The target is a bacterial PIN domain-containing protein: MIVLDASALLTLLYQEPGHEVVSAHFPDCCISTVNLTEVVSRFVRDGHASQPVWQKLKATSIEFVPFSVEQAILASHLLSRTQPYGLSLADRACIALALLRGAPALTADRAWSQVQVGVTICTIR

The starting binder is a nanobody: DVQLVESGGGLVQAGGSLRLSCAASGFTFSDYTMYWGRQAPGKGREWVSGIDEGDSYTAYASSVKGRFTISRDNAKNTLYLQMNNLKPEDTALYYCARLVRDFDGWILYLYWGQGTQVTVSS

Computed backbone of the complex, before any changes:
């Protein structure tokens, strides 16, 4: 099990450098619906309708995990440890899911390597 | 016609070793990320391992890490799984799979082979 942030999933979808790391874990990964919002929003910005994008993502093996109250409180708890490095609410939602699952988080954002948040952070490039 | 044909399964004692092969045809094998998965009796299919097209990155499920090794020979269009220190819980039907992209290259799904049976006796 590995938890993806939006940058990791987008790296896979656009075949950017590091996509091979993400694709090797693809059959056993999950993503928060907060980060799903970021991914679908990127495609909408690029001119796609949201429902067709979602239907294609839904057909994959990716587990899409609803953002819960427990995750919201956990993400809020992470603020002091993540804000100095510029991590967003969405970044904290990803890390909160990783904490709940006891699983590594996978990201393209190197700033995450500097945070100490109680889960393994893997940067893909 | 895309085909993935697994072989090398069998009955083995706990602690033993087995090497699975997956013969690929009908596509350019060296262009695709490949996987092993397994399905134990009464359970859903579980990812076991993945390997990139260039053999530069490998990944493993925590339950097999350190015991199983995925590899590929792109010249022979063949994927391998070396399984060491086998346990009764490794008993399953083992499948290889390839990653398939939509025509736009941004939607992904898996194409699975037929499977080869591995049975580990205690």
């Amino acid at each position: 099990m590995i938890v993806l942030d939006a940058s990791a999933l987008l790296t896979l979808l656009y075949q950017e450098p590091g996509h091979e790391v993400v694709s090797a874990h693809f059959p056993d990964c999950c993503i928060s619906t907060v980060n799903l919002t970021e991914v679908v929003s990127r495609f909408v910005r690029d001119g796609h309708a949201s429902q067709p994008v979602w239907q294609k993502l839904k057909a994959t093996s990716i587990e899409f995990v609803p953002f819960s109250v427990e995750q919201a409180i956990l993400a809020s708890h992470l603020l002091s440890r993540t804000q100095p490095y510029g991590l967003s609410l969405a970044d904290r939602a990803c890390i909160a899911l990783a904490l709940l699952r006891g699983a590594p988080a996978l990201t393209a954002d190197r700033a995450w390597s500097q945070v100490q948040v109680g889960v393994t952070i893997c940067t893909i490039r | 016609d895309v085909q993935l044909v697994e072989s090398g399964g069998g009955l083995v004692q706990a602690g033993g070793s087995l090497r699975l092969s997956c013969a690929a045809s009908g596509f350019t094998f060296s262009d695709y990320t490949m996987y092993w998965g397994r399905q134990a009796p009464g359970k859903g299919r579980e990812w076991v391992s993945g390997i990139d097209e260039g053999d530069s990155y490998t990944a493993y499920a925590s339950s097999v890490k350190g015991r199983f090794t995925i590899s590929r020979d792109n010249a022979k269009n063949t994927l391998y799984l070396q399984m060491n220190n086998l346990k009764p819980e490794d008993t399953a039907l083992y499948y290889c799979a390839r990653l398939v992209r939509d025509f736009d290259g941004w939607i992904l799904y898996l194409y699975w082979g037929q499977g080869t049976q591995v049975t580990v006796s205690s």

The site is a mostly helical surface where the target's hydrophobic Leu12, Phe26, Phe43 and Val53 lie among polar residues such as Glu20, Ser23, His25 and Lys56. The nanobody's CDR1 and CDR2 loops, with framework Trp47, cover the target from Glu20 to Asp28, while CDR3 reaches from Phe26 across to Leu12, Phe43 and Lys56. Numbering is sequential along each chain and follows no antibody scheme. All structures and binding outcomes here come from computational prediction, and none has been measured. Each variant is made from and compared with the best design so far, called the reference.

The first variant, p.Trp106Tyr in CDR3, ranks worse than the starting design. The tryptophan lies against target Phe43, Val53 and Lys56. Tyrosine loses Val53 but hydrogen-bonds to Lys56, which also gains a salt bridge from binder Asp104. These polar additions apparently do not make up for the lost nonpolar contact.

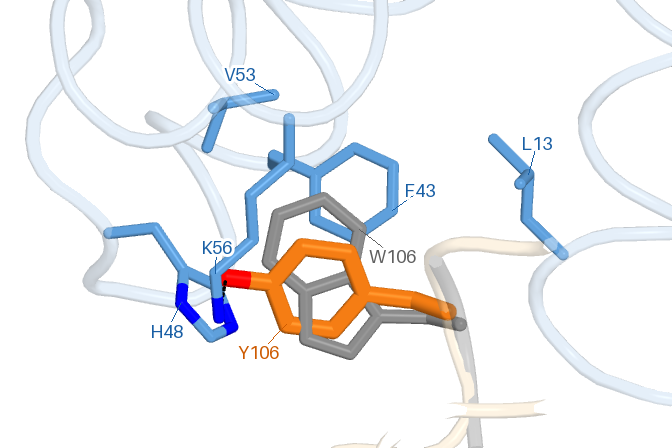
The p.Trp106Tyr mutation, with the old side chain in gray, the new in orange, and target Leu13, Phe43, His48, Val53 and Lys56 in blue. Here and below, any dashes link polar atoms that lie close in one sampled model; the discussion ignores those that don't recur across predictions.

With p.Trp106Ala, predicted binding is far weaker. The binder can no longer be placed reliably, so there are no new contacts to read, though a methyl group is plausibly a poor substitute for the ring against target Phe43, Val53 and Lys56.

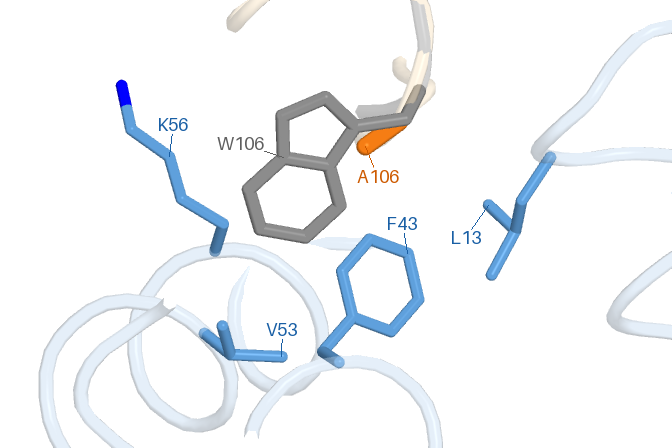
The p.Trp106Ala mutation beside target Leu13, Phe43, Val53 and Lys56.

In CDR1, p.Tyr35Ala comes out far behind. The tyrosine hydrogen-bonds to the backbone of target Ser23 and rests on Ser23, Ala24 and Pro27. Alanine has neither the hydroxyl nor the ring, which probably explains why the binding mode becomes uncertain.

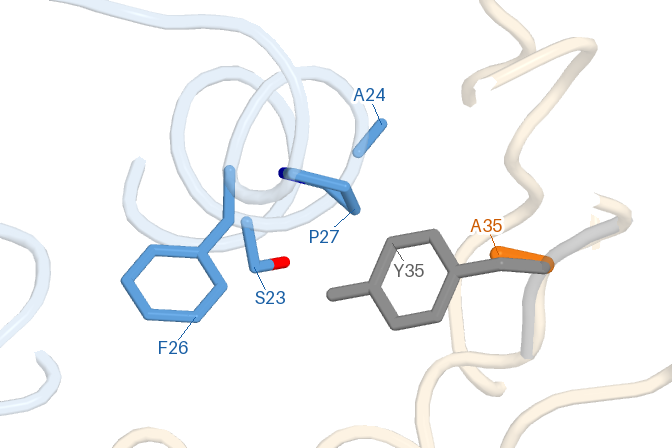
The p.Tyr35Ala variant laid onto the reference pose, near target Ser23, Ala24, Phe26 and Pro27.

Nearby, p.Thr33Glu ranks far worse. Threonine sits against target Ser23 and hydrogen-bonds to it. A longer, charged side chain may not fit that close approach, but there is no dependable pose to check this against.

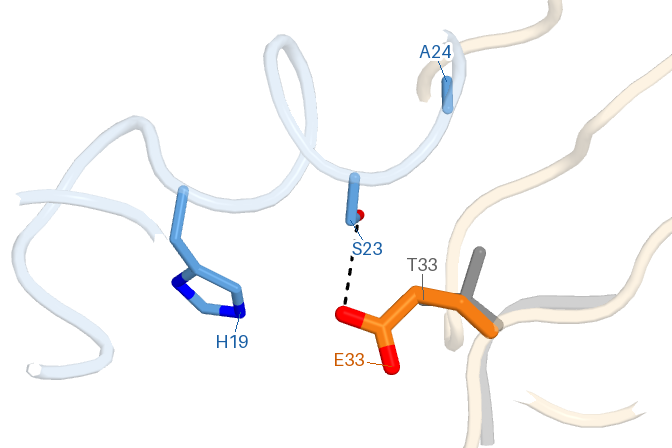
The p.Thr33Glu mutation with target His19, Ser23 and Ala24.

The CDR2 mutation p.Asp52Ser comes out ahead in the prediction. Both side chains lie against target Glu20, so the likely benefit is electrostatic: serine stays small and polar while removing a negative charge beside a carboxylate. This variant becomes the reference.

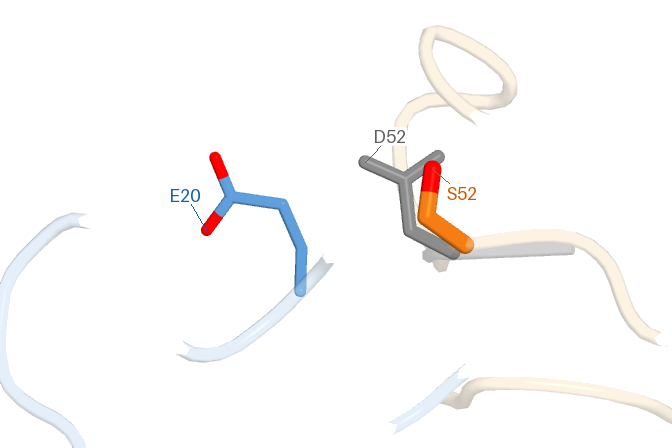
The p.Asp52Ser mutation next to target Glu20.

Combining p.Thr33Ser, p.Asp55Ser and p.Trp106Pro makes predicted binding far weaker. In the reference, Thr33 bonds to target Ser23, Asp55 in CDR2 has no consistent partner, and Trp106 meets target Phe43 and Lys56. The variant has no trustworthy pose. Proline could distort CDR3, but its effect cannot be separated from the others.

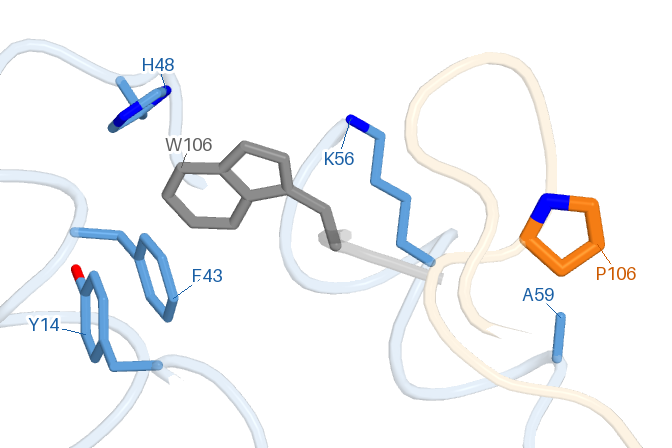
The p.Trp106Pro mutation, with the variant laid onto the reference pose, near target Tyr14, Phe43, His48, Lys56 and Ala59.

On its own, p.Trp106Leu ranks about level with the reference. Leucine keeps the contact with target Lys56 and gives up Phe43, which suggests that a sizeable aliphatic side chain can stand in for the aromatic one. The reference retains tryptophan.

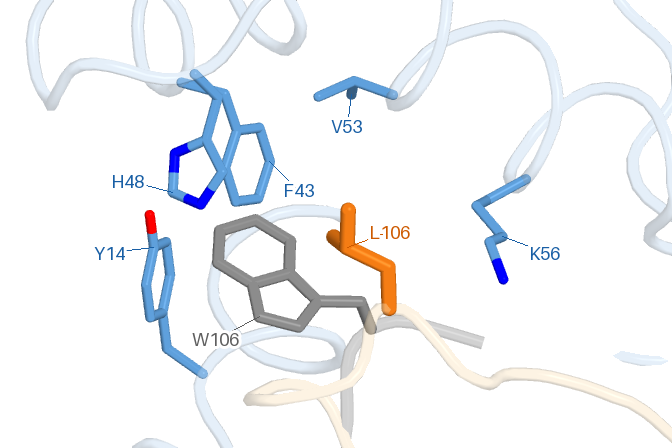
The p.Trp106Leu mutation among target Tyr14, Phe43, His48, Val53 and Lys56.

A variant carrying p.Glu53Ser in CDR2 with p.Val100Thr and p.Tyr109Gly in CDR3 ranks better. Binder Glu53 grazes target His19, Glu20 and Ser23, whereas serine grazes only Glu20. Position 100 has no regular contact before or after, and Gly109 just reaches target Phe26, where tyrosine had no lasting contact. Binder Trp106 also picks up target Leu13, while binder Ala59 loses target Ala24. Less negative charge near Glu20 may help again, although no single mutation can be credited. All three are carried forward.

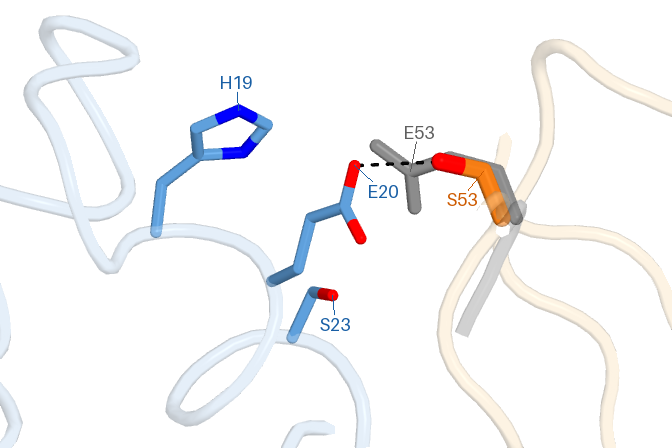
The p.Glu53Ser mutation facing target His19, Glu20 and Ser23.

Predicted binding is essentially unchanged by p.Ser53Met. A glancing contact with target Glu20 gives way to an equally faint one with His19, so this peripheral position seems to have room for a longer neutral side chain. Serine stays.

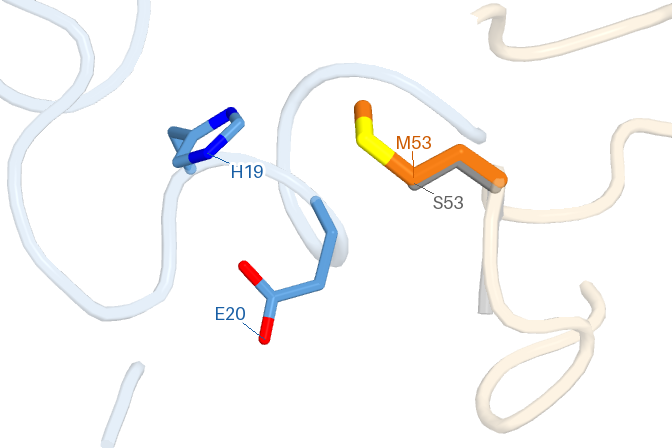
The p.Ser53Met mutation with target His19 and Glu20.

Next, p.Trp106Gly comes out behind. Glycine holds none of the tryptophan's contacts with target Leu13, Phe43, Val53 and Lys56, and binder Arg101 loses its hydrogen bond to the target Leu12 backbone. Uncovering the hydrophobic patch is the probable cost. The contacts do not explain why alanine, in an earlier reference, costs more.

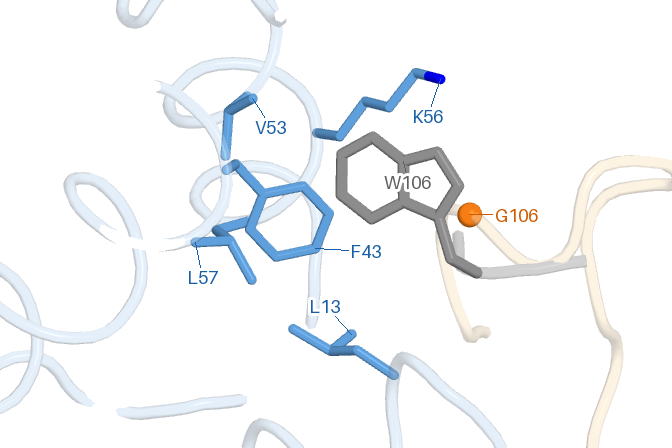
The p.Trp106Gly mutation beside target Leu13, Phe43, Val53, Lys56 and Leu57.

Together, p.Gly50Ala in CDR2 and p.Leu99Tyr and p.Asp104Asn in CDR3 rank far worse. Ala50 sits more firmly on target Ala24, but Tyr99 loses the leucine's contact with target Phe26, and neutral Asn104 cannot keep the salt bridge to target Lys56. Binder Arg101 releases target Leu12 and Gln15, and binder Ala59 leaves His25. New packing by binder Thr33 and Ile107 apparently does not compensate, and any of the three mutations could be responsible.

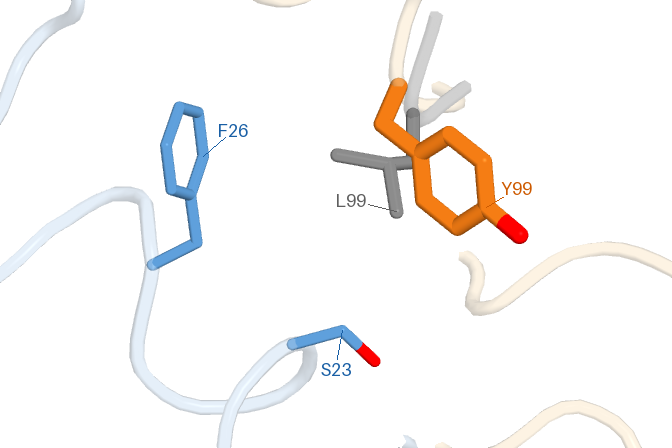
The p.Leu99Tyr mutation near target Ser23 and Phe26.

With p.Ile107Gly in CDR3, predicted binding is stronger. Isoleucine leans on target Lys56, whereas glycine hardly reaches it, and binder Asp102 now settles against that lysine. Removing the side chain may give the loop room or flexibility to bring the acid closer to the positive charge. Gly107 joins the reference.

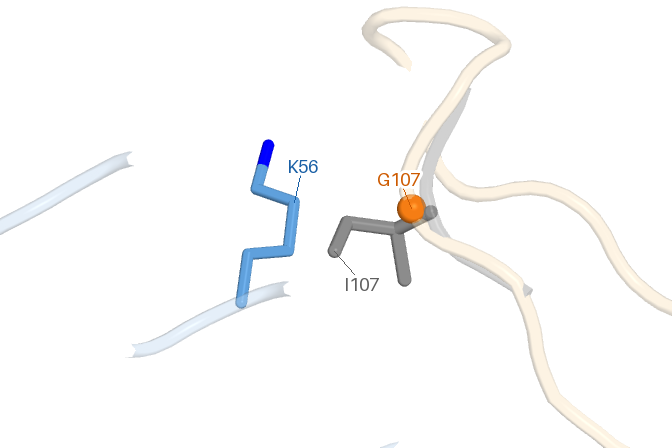
The p.Ile107Gly mutation beside target Lys56.

The combination of p.Ser53Gly, p.Trp106Leu and p.Gly107Leu falls behind in the prediction. Gly53 loses the hydrogen bond that serine now makes to target Glu20. Leu106 touches the same residues as tryptophan, and Leu107 lies against the target's Lys56 and Ala59. Since leucine at 106 was neutral earlier, the lost bond or the renewed bulk at 107 is the likelier cause, though neither is isolated.

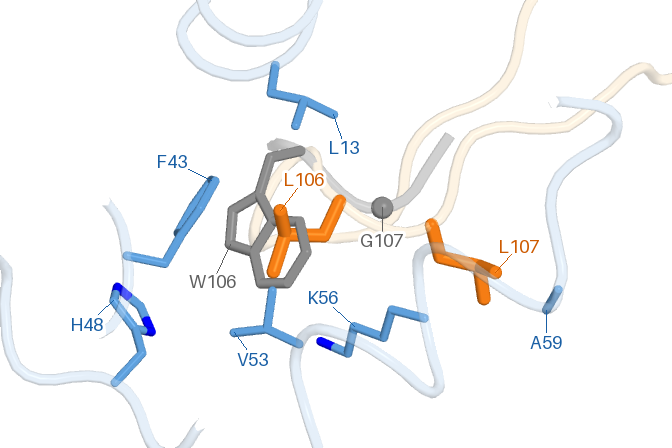
The p.Trp106Leu and p.Gly107Leu mutations with target Leu13, Phe43, His48, Val53, Lys56 and Ala59.

Introducing p.Thr33Phe, p.Asp102Trp and p.Gly107Gln leaves predicted binding far weaker. Phe33 spreads over target Glu20, Ser23 and Ala24 without the threonine's hydrogen bond. Trp102 exchanges a salt bridge to target Lys56 for packing across Leu13, Phe43, Lys56 and Leu57, and Gln107 finds no stable partner. Binder Phe103 and Trp106 gain contacts, but Tyr35 loses target Ala24 and Tyr57 loses target His25. The added bulk seems to rearrange the interface at the expense of specific polar pairings.

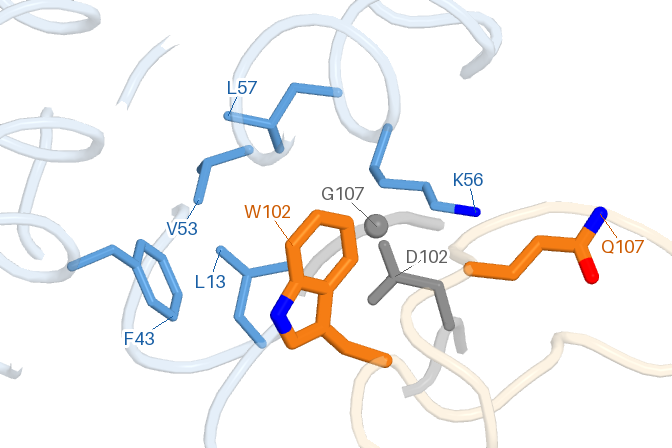
The p.Asp102Trp and p.Gly107Gln mutations, with the old binder laid onto the new pose, near target Leu13, Phe43, Val53, Lys56 and Leu57.

The variant with p.Ser53Tyr, p.Tyr57Leu and p.Arg101Asn comes out far behind. Each original residue makes a hydrogen bond to the target: Ser53 to Glu20, Tyr57 to His25, and Arg101 to the Leu12 backbone. Tyr57, in CDR2, also covers target Val21 and Ala24. Disrupting these could account for the result, but the new pose is too uncertain to tell.

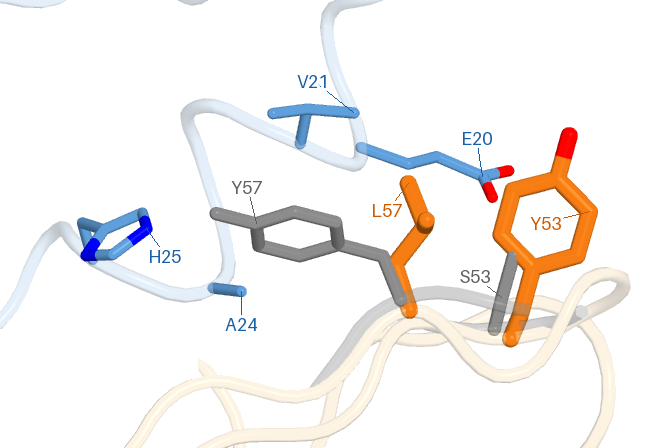
The p.Tyr57Leu and p.Ser53Tyr mutations, with the variant laid onto the reference pose, near target Glu20, Val21, Ala24 and His25.

In CDR3, p.Leu108Trp ranks far worse. Both side chains contact target Leu12, Leu13 and Phe26, but their neighbours change: Arg101 loses its bond to target Leu12, Asp102 its packing against Lys56, and Leu110 its contact with Phe26. The larger ring probably displaces the surrounding loop from a spot that leucine already fills.

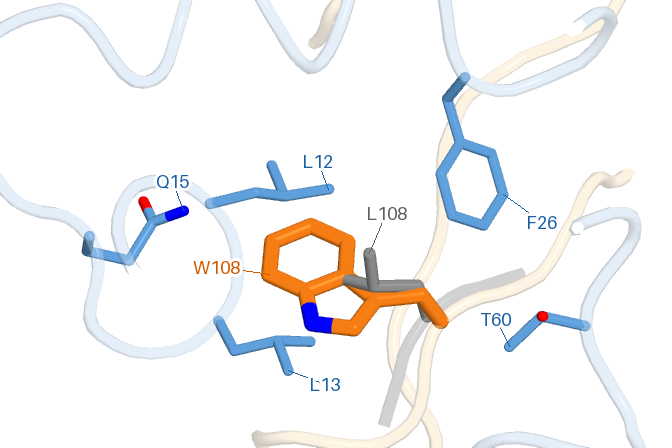
The p.Leu108Trp mutation among target Leu12, Leu13, Gln15, Phe26 and Thr60.

For p.Asp104Phe, predicted binding is far weaker. Phenylalanine reaches target Phe43 and His48 and makes a backbone hydrogen bond to Lys56, but the aspartate's salt bridge is gone. Although binder Ala59 regains target Ala24, Trp106 loses target Phe43 and Arg101 loses Leu12 and Gln15. The ring may compete with Trp106, adding to the cost of the missing charge.

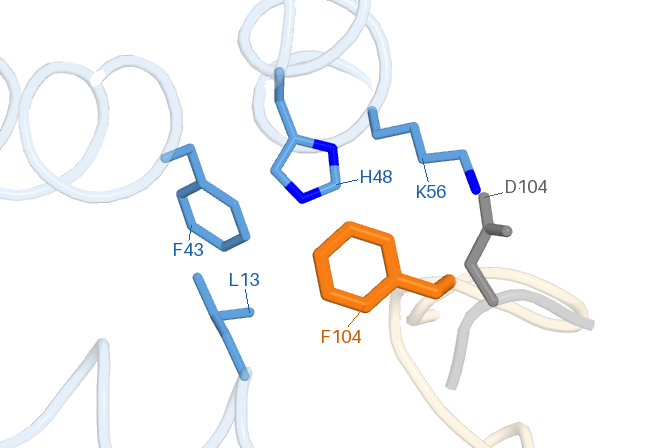
The p.Asp104Phe mutation with target Leu13, Phe43, His48 and Lys56.

The best design overall carries p.Asp52Ser, p.Glu53Ser, p.Val100Thr, p.Ile107Gly and p.Tyr109Gly. It ranks far better than the start, and its interface is predicted with confidence.

Its sequence is: DVQLVESGGGLVQAGGSLRLSCAASGFTFSDYTMYWGRQAPGKGREWVSGISSGDSYTAYASSVKGRFTISRDNAKNTLYLQMNNLKPEDTALYYCARLTRDFDGWGLGLYWGQGTQVTVSS

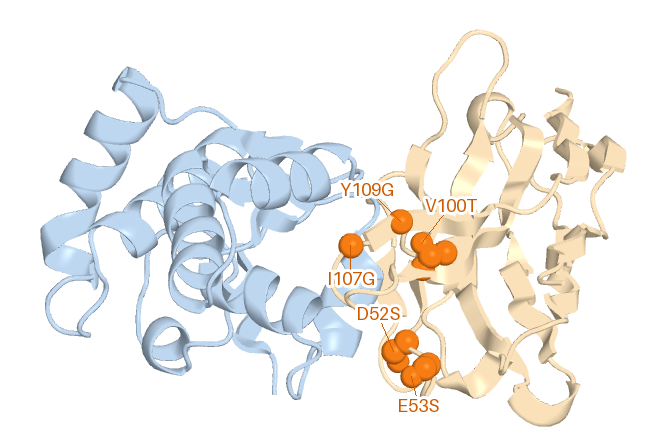
The whole final complex, with the target in pale blue, the binder in pale orange, and side chains that differ from the start as orange spheres.

Against this target, the predictions favor a binder that meets the stretch from Glu20 to Pro27 with tyrosine rings and well-placed hydroxyls. Binder Thr33 and Tyr35 hold target Ser23, and Tyr57 bonds to target His25. Beside target Glu20, neutral residues such as serine appear preferable to acids, with direct evidence at binder position 52 and only a combined variant in support at 53.

In CDR3, the favored arrangement puts leucines at 99, 108 and 110 around target Phe26, Arg101 on the target Leu12 backbone, and a substantial hydrophobic side chain, tryptophan or leucine, at 106. Acids at 102 and 104 pair with target Lys56, with glycine preferred at 107. The predictions argue against cutting binder positions 35 or 106 down to a tiny residue, or placing tyrosine at 106, glutamate at 33, or a bulky aromatic at 104 or 108. Extra packing is not expected to help when it displaces the existing hydrogen bonds and salt bridges.